# Design review: a minibinder for a putative pterin-4-alpha-carbinolamine dehydratase

The target is a putative pterin-4-alpha-carbinolamine dehydratase from an unclassified Streptomyces.

Target sequence: MPSDPLSQKEIEDRLRELPGWAFEDDRIERTYRVDSHRAASALVSHICVVQDELNHHSELTLGYNTVRLSVNSHDAGGVVTEKDFALAERVETLAPAHGAA

Starting binder: DIFRLMRIRFVDGKYRVTVETNKGEGTVDITFAQFDRLLRALENADSPDYRVPVFEYDENGTVTAIYLEHNGERERIR

Predicted structure:
């Protein structure tokens, strides 16, 4: 079942707890920097495992030493929902072990 | 030849991957197993065992094959 869209205020409130994440174009986004291409690749792999577990996927961009996530809920009409924040929070939990900032 | 970035989406149960290199850009739908092999190869970029991803394209820019190449030998993964 699709989640309900979050209001602008709700999104802003949730982002206060997620420094480094931003709301743009009906998506929440973050770019992580790591110390090597190997670390960027490993981070992407871990995020994909989490996304599969949640059955909720983002658009990932793997650069040389960066990983960018951009996500909203297509099944809710291309807007931000609680599922998007659930993913962001899981990624925030796993990122430090990869040296990601 | 020279990797610049990879954009990854999940569409209809498959990983839709767009790869940008110095030779162009191509998109391909691959399984998780194929995607995982590609990521594992990229993770070893600093190793003497590094297997370089090589992409082949048709005339329309569609990726028709993915190989991992080391010491002139190729293994097809897609």
């Amino acid at each position: 079942m699709p989640s309900d869209p979050l209001s602008q205020k709700e999104i802003e409130d949730r982002l206060r707890e997620l420094p480094g994440w931003a709301f743009e174009d009906d998506r929440i986004e973050r770019t992580y920097r790591v110390d090597s291409h190997r670390a960027a690749s490993a981070l992407v792999s871990h995020i994909c495992v989490v996304q599969d577990e949640l059955n909720h996927h983002s658009e990932l961009t793997l650069g040389y030493n960066t990983v960018r996530l951009s996500v909203n809920s297509h099944d809710a009409g291309g807007v931000v929902t609680e599922k998007d924040f659930a993913l962001a929070e899981r990624v925030e939990t796993l990122a430090p072990a990869h040296g990601a900032a | 030849d020279i990797f610049r970035l990879m954009r990854i989406r999940f569409v209809d149960g498959k990983y839709r991957v767009t790869v940008e290199t110095n030779k162009g850009e191509g998109t391909v739908d691959i399984t998780f197993a194929q995607f995982d092999r590609l990521l594992r190869a990229l993770e070893n970029a600093d190793s003497p065992d590094y297997r370089v991803p090589v992409f082949e394209y048709d005339e329309n820019g569609t990726v028709t094959a993915i190989y991992l190449e080391h010491n002139g030998e190729r293994e097809r993964i897609r």

All structures and binding effects described here are computed, not measured.

## Round 1: Y15->L and E43->D

The predicted effect of the binder mutations Y15->L and E43->D on binding is strongly negative. In the starting design, the current lead, Y15 on the second strand packs against target C48 and hydrogen-bonds to target D52. E43, on the first helix, meets target R38, S41 and A42. Leucine lacks the hydroxyl and aspartate has less reach, but the variant has no reliable pose to show which matters.

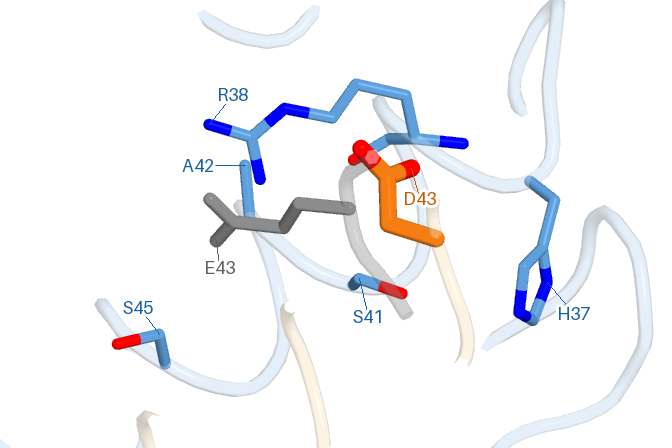
E43->D near target R38, S41 and A42, with the old side chain gray, the new one orange and target residues blue. These views use one predicted model apiece and draw its polar contacts as dashes; the text counts only contacts that most of the models share.

## Round 2: L5->F, I8->V and E43->S

Between the current lead and this variant, neither is predicted to bind better. On the binder's first strand, V8 keeps isoleucine's backbone hydrogen bond and packing with target L60, while F5 gives up packing on target T61. S43 rests against target R38 alone, and binder F35 picks up target V44. The smaller side chains at 8 and 43 seem tolerable here, and the lead stays.

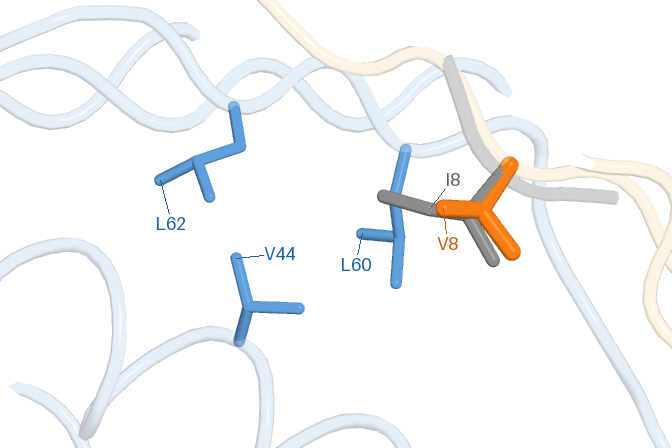
I8->V beside target V44, L60 and L62.

## Round 3: M6->I, R7->E and S47->D

I'd call this trio a heavy loser for predicted binding. No dependable pose emerges. In the lead, M6 pairs its backbone with target L62, R7 forms a salt bridge with target E59, and loop residue S47 makes no lasting contact. Placing glutamate opposite E59 plausibly causes repulsion, though that mutation is not tested alone.

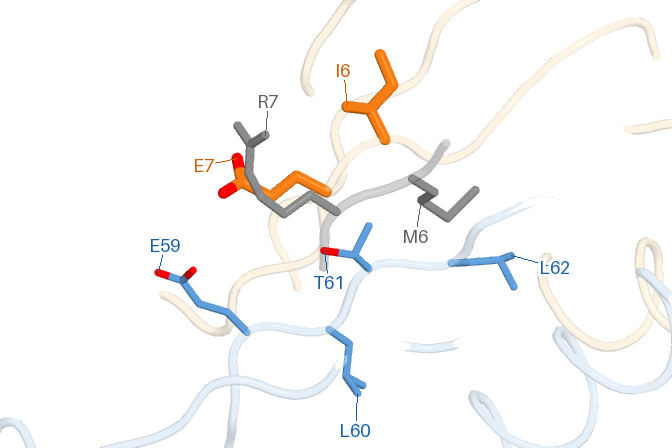
R7->E and M6->I along target E59 through L62.

## Round 4: D36->S, L39->H and E43->K

This helix variant versus the current lead: the variant is expected to bind more weakly. H39 retains leucine's packing on target V44 and S45 and adds a hydrogen bond to the target S41 backbone. K43 keeps only S41, losing target R38 and A42, and S36 loses a faint touch on target S45. A polar ring may suit the surface around V44 poorly, despite the added bond.

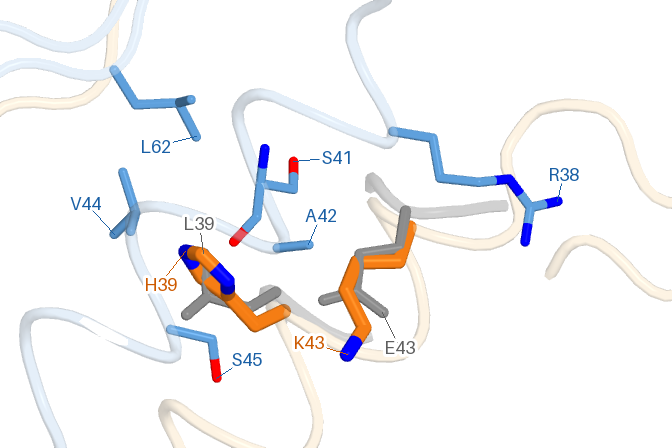
L39->H and E43->K facing target R38, S41, V44 and S45.

## Round 5: R4->D and A45->S

These substitutions enhance predicted affinity, and both are carried forward in a new lead. Binder residue 45, a loop alanine that only grazed target H37, now hydrogen-bonds to the target R38 backbone. Its neighbor D46 gains packing and a salt bridge with R38, suggesting a better anchored loop. Position 4 skims target L62, G63 and Y64 before and after, so contacts reveal no role for it.

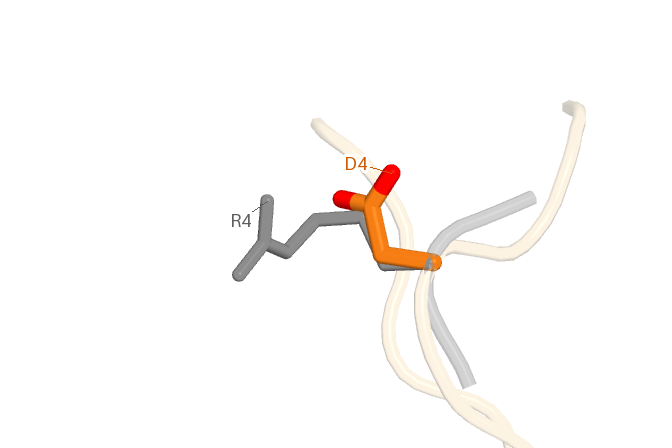
R4->D, with no target residue close enough to be drawn.

## Round 6: M6->E and Y15->L

The modelled effect of this pair on binding is severely negative. The variant finds no convincing pose. Leucine again removes the hydroxyl that bonds to target D52, while glutamate puts a charge beside hydrophobic target L62, where the binder's strand pairs. Either could be responsible.

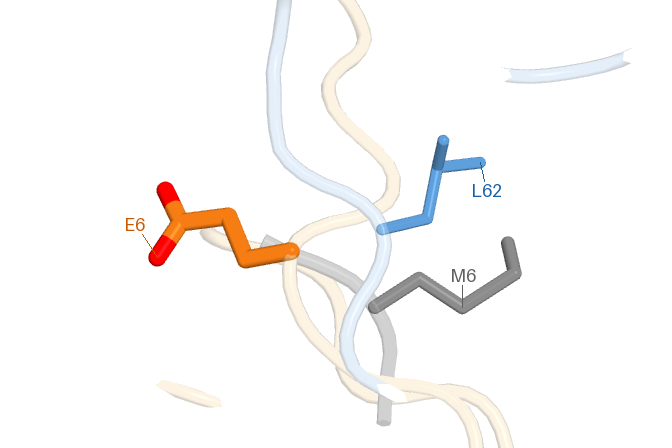
M6->E next to target L62.

## Round 7: F3->Y and E43->R

Of the two, the current lead and this variant, neither is the better predicted binder. Y3, in the N-terminal loop, trades packing on target L62 for a hydrogen bond to target H37, while binder M6 now packs on L62. R43 preserves glutamate's contacts and also bonds to target S45. Position 43 apparently need not be acidic, but the lead is unchanged.

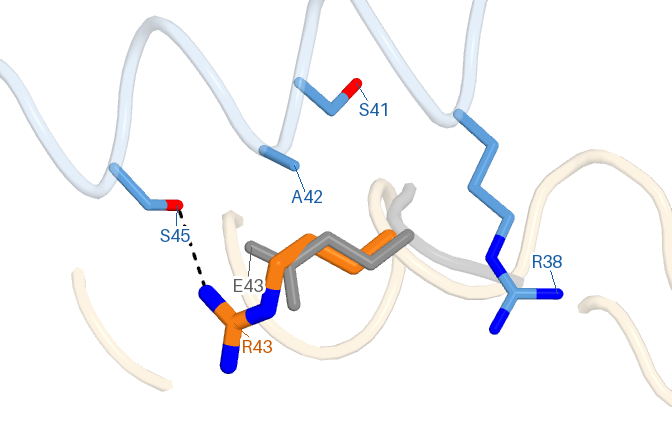
E43->R among target R38, S41, A42 and S45.

## Round 8: I8->M and E43->D

I'd call this pair a major loser for computed binding. M8 keeps its contacts with target L60, but D43 retains only its backbone bond to target R38. Binder F3 loses target L62, Y15 loses target D52, and D46 stops packing on R38, although R7 regains target E59. Lost packing at 43 is probably not the whole explanation, since serine shed it too in round 2.

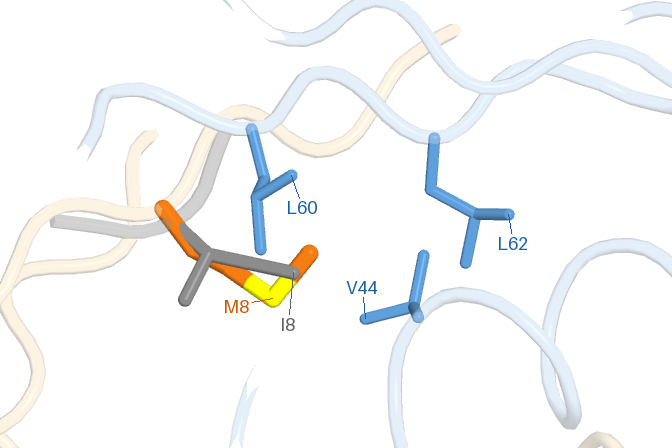
I8->M beside target V44, L60 and L62.

## Round 9: Y15->M and L39->H

Against the current lead, this variant is predicted to bind far more weakly. Its pose is too uncertain to read. Methionine cannot replace Y15's hydrogen bond to target D52, and histidine makes position 39, which packed on target S45, more polar. Both positions have featured in earlier setbacks, so the blame cannot be divided.

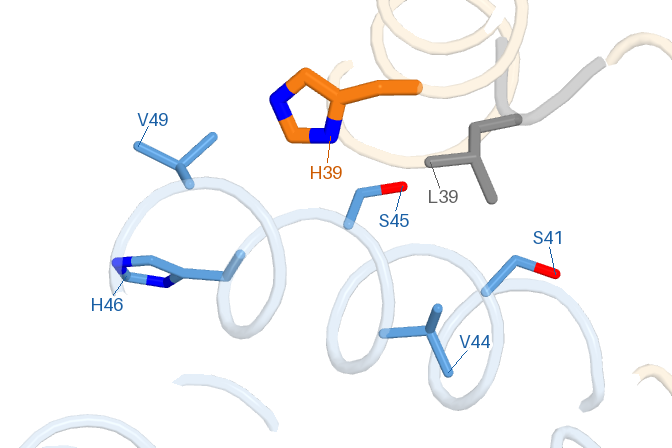
L39->H near target S41, V44, S45, H46 and V49.

## Round 10: L5->A, L39->M and D46->E

These substitutions raise predicted affinity, and all three enter the lead. Position 39 shifts from target S45 to S41 and V44, where flexible, nonpolar methionine may fit better. A5, like leucine, only brushes the target strand, and binder R7 recovers its salt bridge with target E59. The gain comes even though E46 loses aspartate's salt bridge to target R38 and binder S45 loses its hydrogen bond.

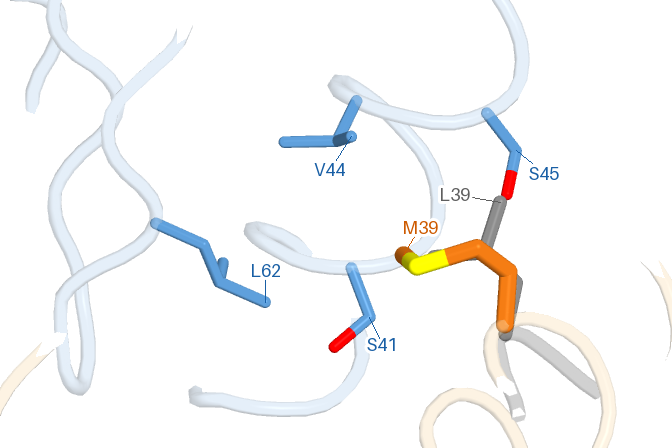
L39->M against target S41, V44, S45 and L62.

## Round 11: F32->H and N44->L

The predicted effect of this pair on binding is neutral. On the binder helix, H32 hydrogen-bonds to target D52, which phenylalanine only grazed, and L44 makes a new, faint contact with target R38. Binder S45 regains the R38 backbone and E46 bonds to target Y64. These additions bring no clear benefit, and neither mutation is kept from this round.

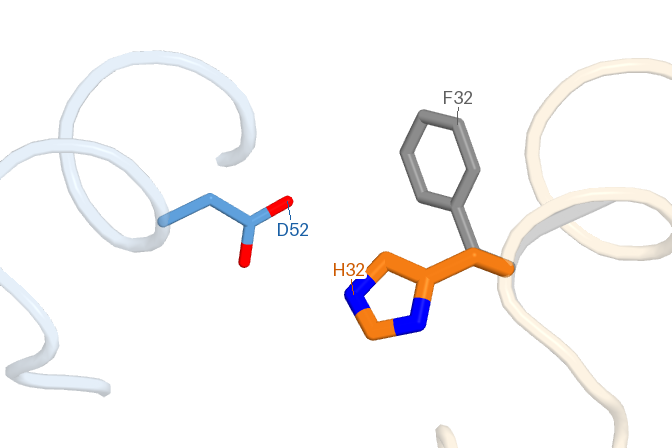
F32->H opposite target D52.

## Round 12: M39->A and E46->D

Of the two designs, the current lead is by far the better predicted binder. A39 loses methionine's packing on target S41 and V44, hardly reaching target S45, and binder E43 also loses S41. D46 restores the salt bridge with target R38. Since aspartate served in earlier leads, the missing bulk at 39 is the likelier cause.

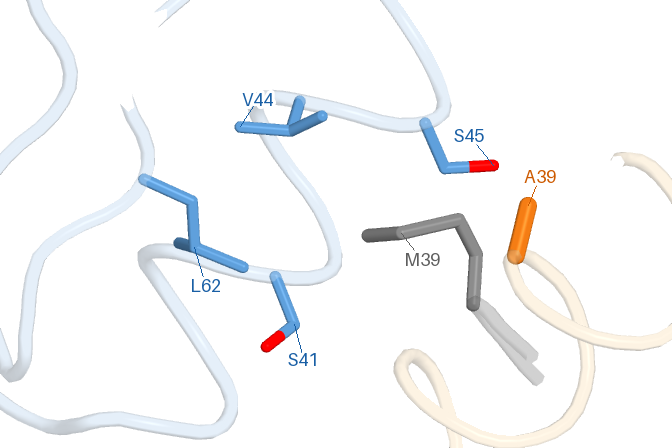
M39->A facing target S41, V44, S45 and L62.

## Round 13: R7->Y and F35->Y

I'd call these two tyrosines a big loser for modelled binding. Y7 still packs on target T61 but forfeits the salt bridge with target E59. Y35, on the helix, adds target V44 to its C48 contact, while binder M39 loses S41 and V44 and binder E43 loses S41. The lost charge, crowding by the new hydroxyl at 35, or both may be at fault.

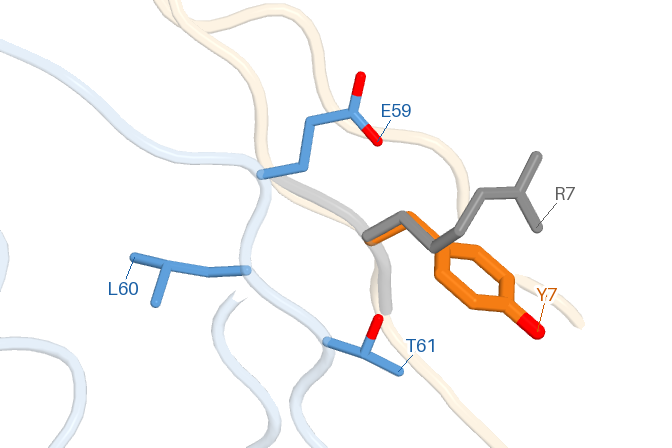
R7->Y across from target E59, L60 and T61.

## Round 14: D1->N and D4->R

Compared with the current lead, this variant is expected to bind less tightly. Position 1 stays clear of the target, position 4 still skims target L62 through Y64, and binder F3 gains target G63. Contacts do not explain the decline. Together with round 5, it hints that negative charge near the binder's N-terminus helps.

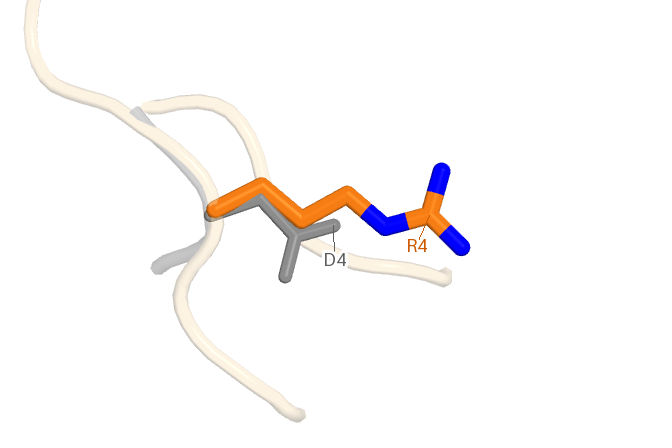
D4->R, with no target residue near enough to be shown.

## Round 15: I2->P and F32->H

These substitutions enhance predicted affinity, and both join the lead. H32 again turns a glancing contact with target D52 into a hydrogen bond, and binder S45 recovers the target R38 backbone. Position 2 has no lasting target contact either way, though proline may stiffen the loop before F3. Because H32 also appears in neutral round 11, it cannot take sole credit.

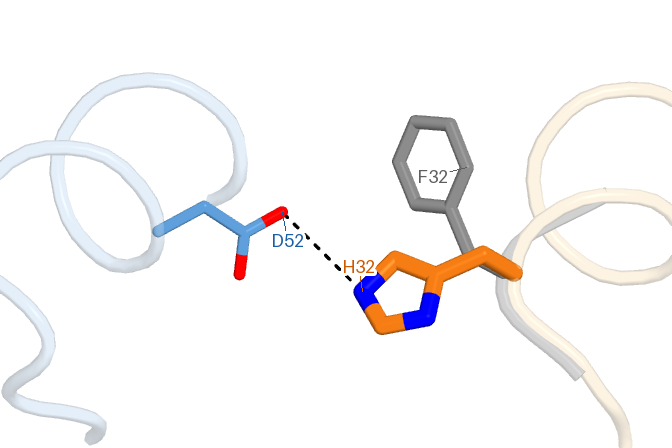
F32->H beside target D52.

## Round 16: R9->N and L42->W

The computed effect of this pair on binding is negative. N9, on the first strand, adds a hydrogen bond to its packing on target E59 but gives up a complementary charge. W42, on the helix, presses against target H37 and L62, which leucine only brushed. Binder I8 and Y15 gain packing, yet binder S45 loses target R38, perhaps because the large ring displaces the loop.

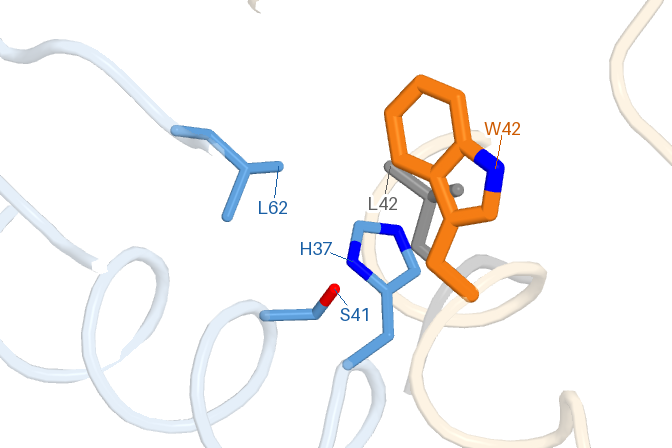
L42->W near target H37, S41 and L62.

## Round 17: F3->H, R7->F and I8->K

Between the current lead and this variant, the lead is predicted to bind much better. The variant has no trustworthy pose. H3 makes the contact with target H37 and L62 more polar, F7 removes a positive charge near target T61 and E59, and K8 introduces one beside hydrophobic target L60. Any of these could unsettle the strand pairing.

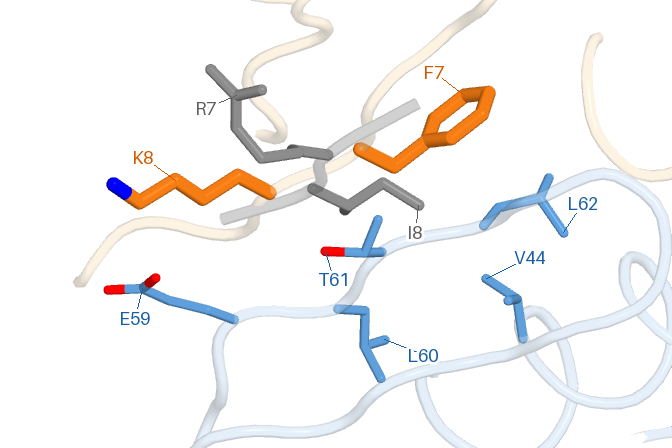
R7->F and I8->K laid onto the earlier design's pose, near target V44 and E59 through L62.

## What this target wants

The best design is the round 15 lead, carrying I2->P, R4->D, L5->A, F32->H, L39->M, A45->S and D46->E. It is predicted to bind far better than the start, with a confidently modelled interface.

Final binder: DPFDAMRIRFVDGKYRVTVETNKGEGTVDITHAQFDRLMRALENSESPDYRVPVFEYDENGTVTAIYLEHNGERERIR

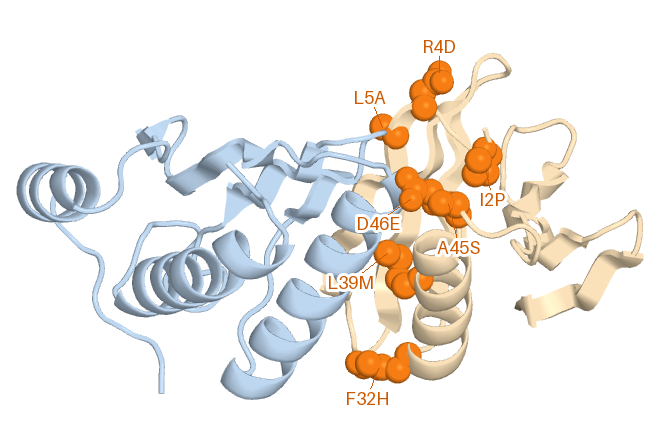
The final complex, with the target pale blue, the binder pale orange and side chains that differ from the start as orange spheres.

The predictions favor a binder strand whose backbone pairs with target L62 and L60 through M6 and a branched nonpolar residue at 8. Around these, binder F3 covers target H37 and L62, F10 meets target H57, and R7 and R9 lie near acidic target E59.

On the binder helix, they favor a hydrogen-bonding H32 at target D52, F35 on target C48, and a long nonpolar M39 on target S41 and V44. Position 43 accepts glutamate, arginine or serine. In the following loop, binder S45 and an acidic residue at 46 hold target R38.

They disfavor histidine or alanine at 39, aspartate at 43, charges at 6 or 8, and replacing R7 or Y15, although Y15 makes no steady contact in the final model. Every mutation was tested alongside others, so these preferences are inferences, and an extra hydrogen bond does not reliably improve predicted binding.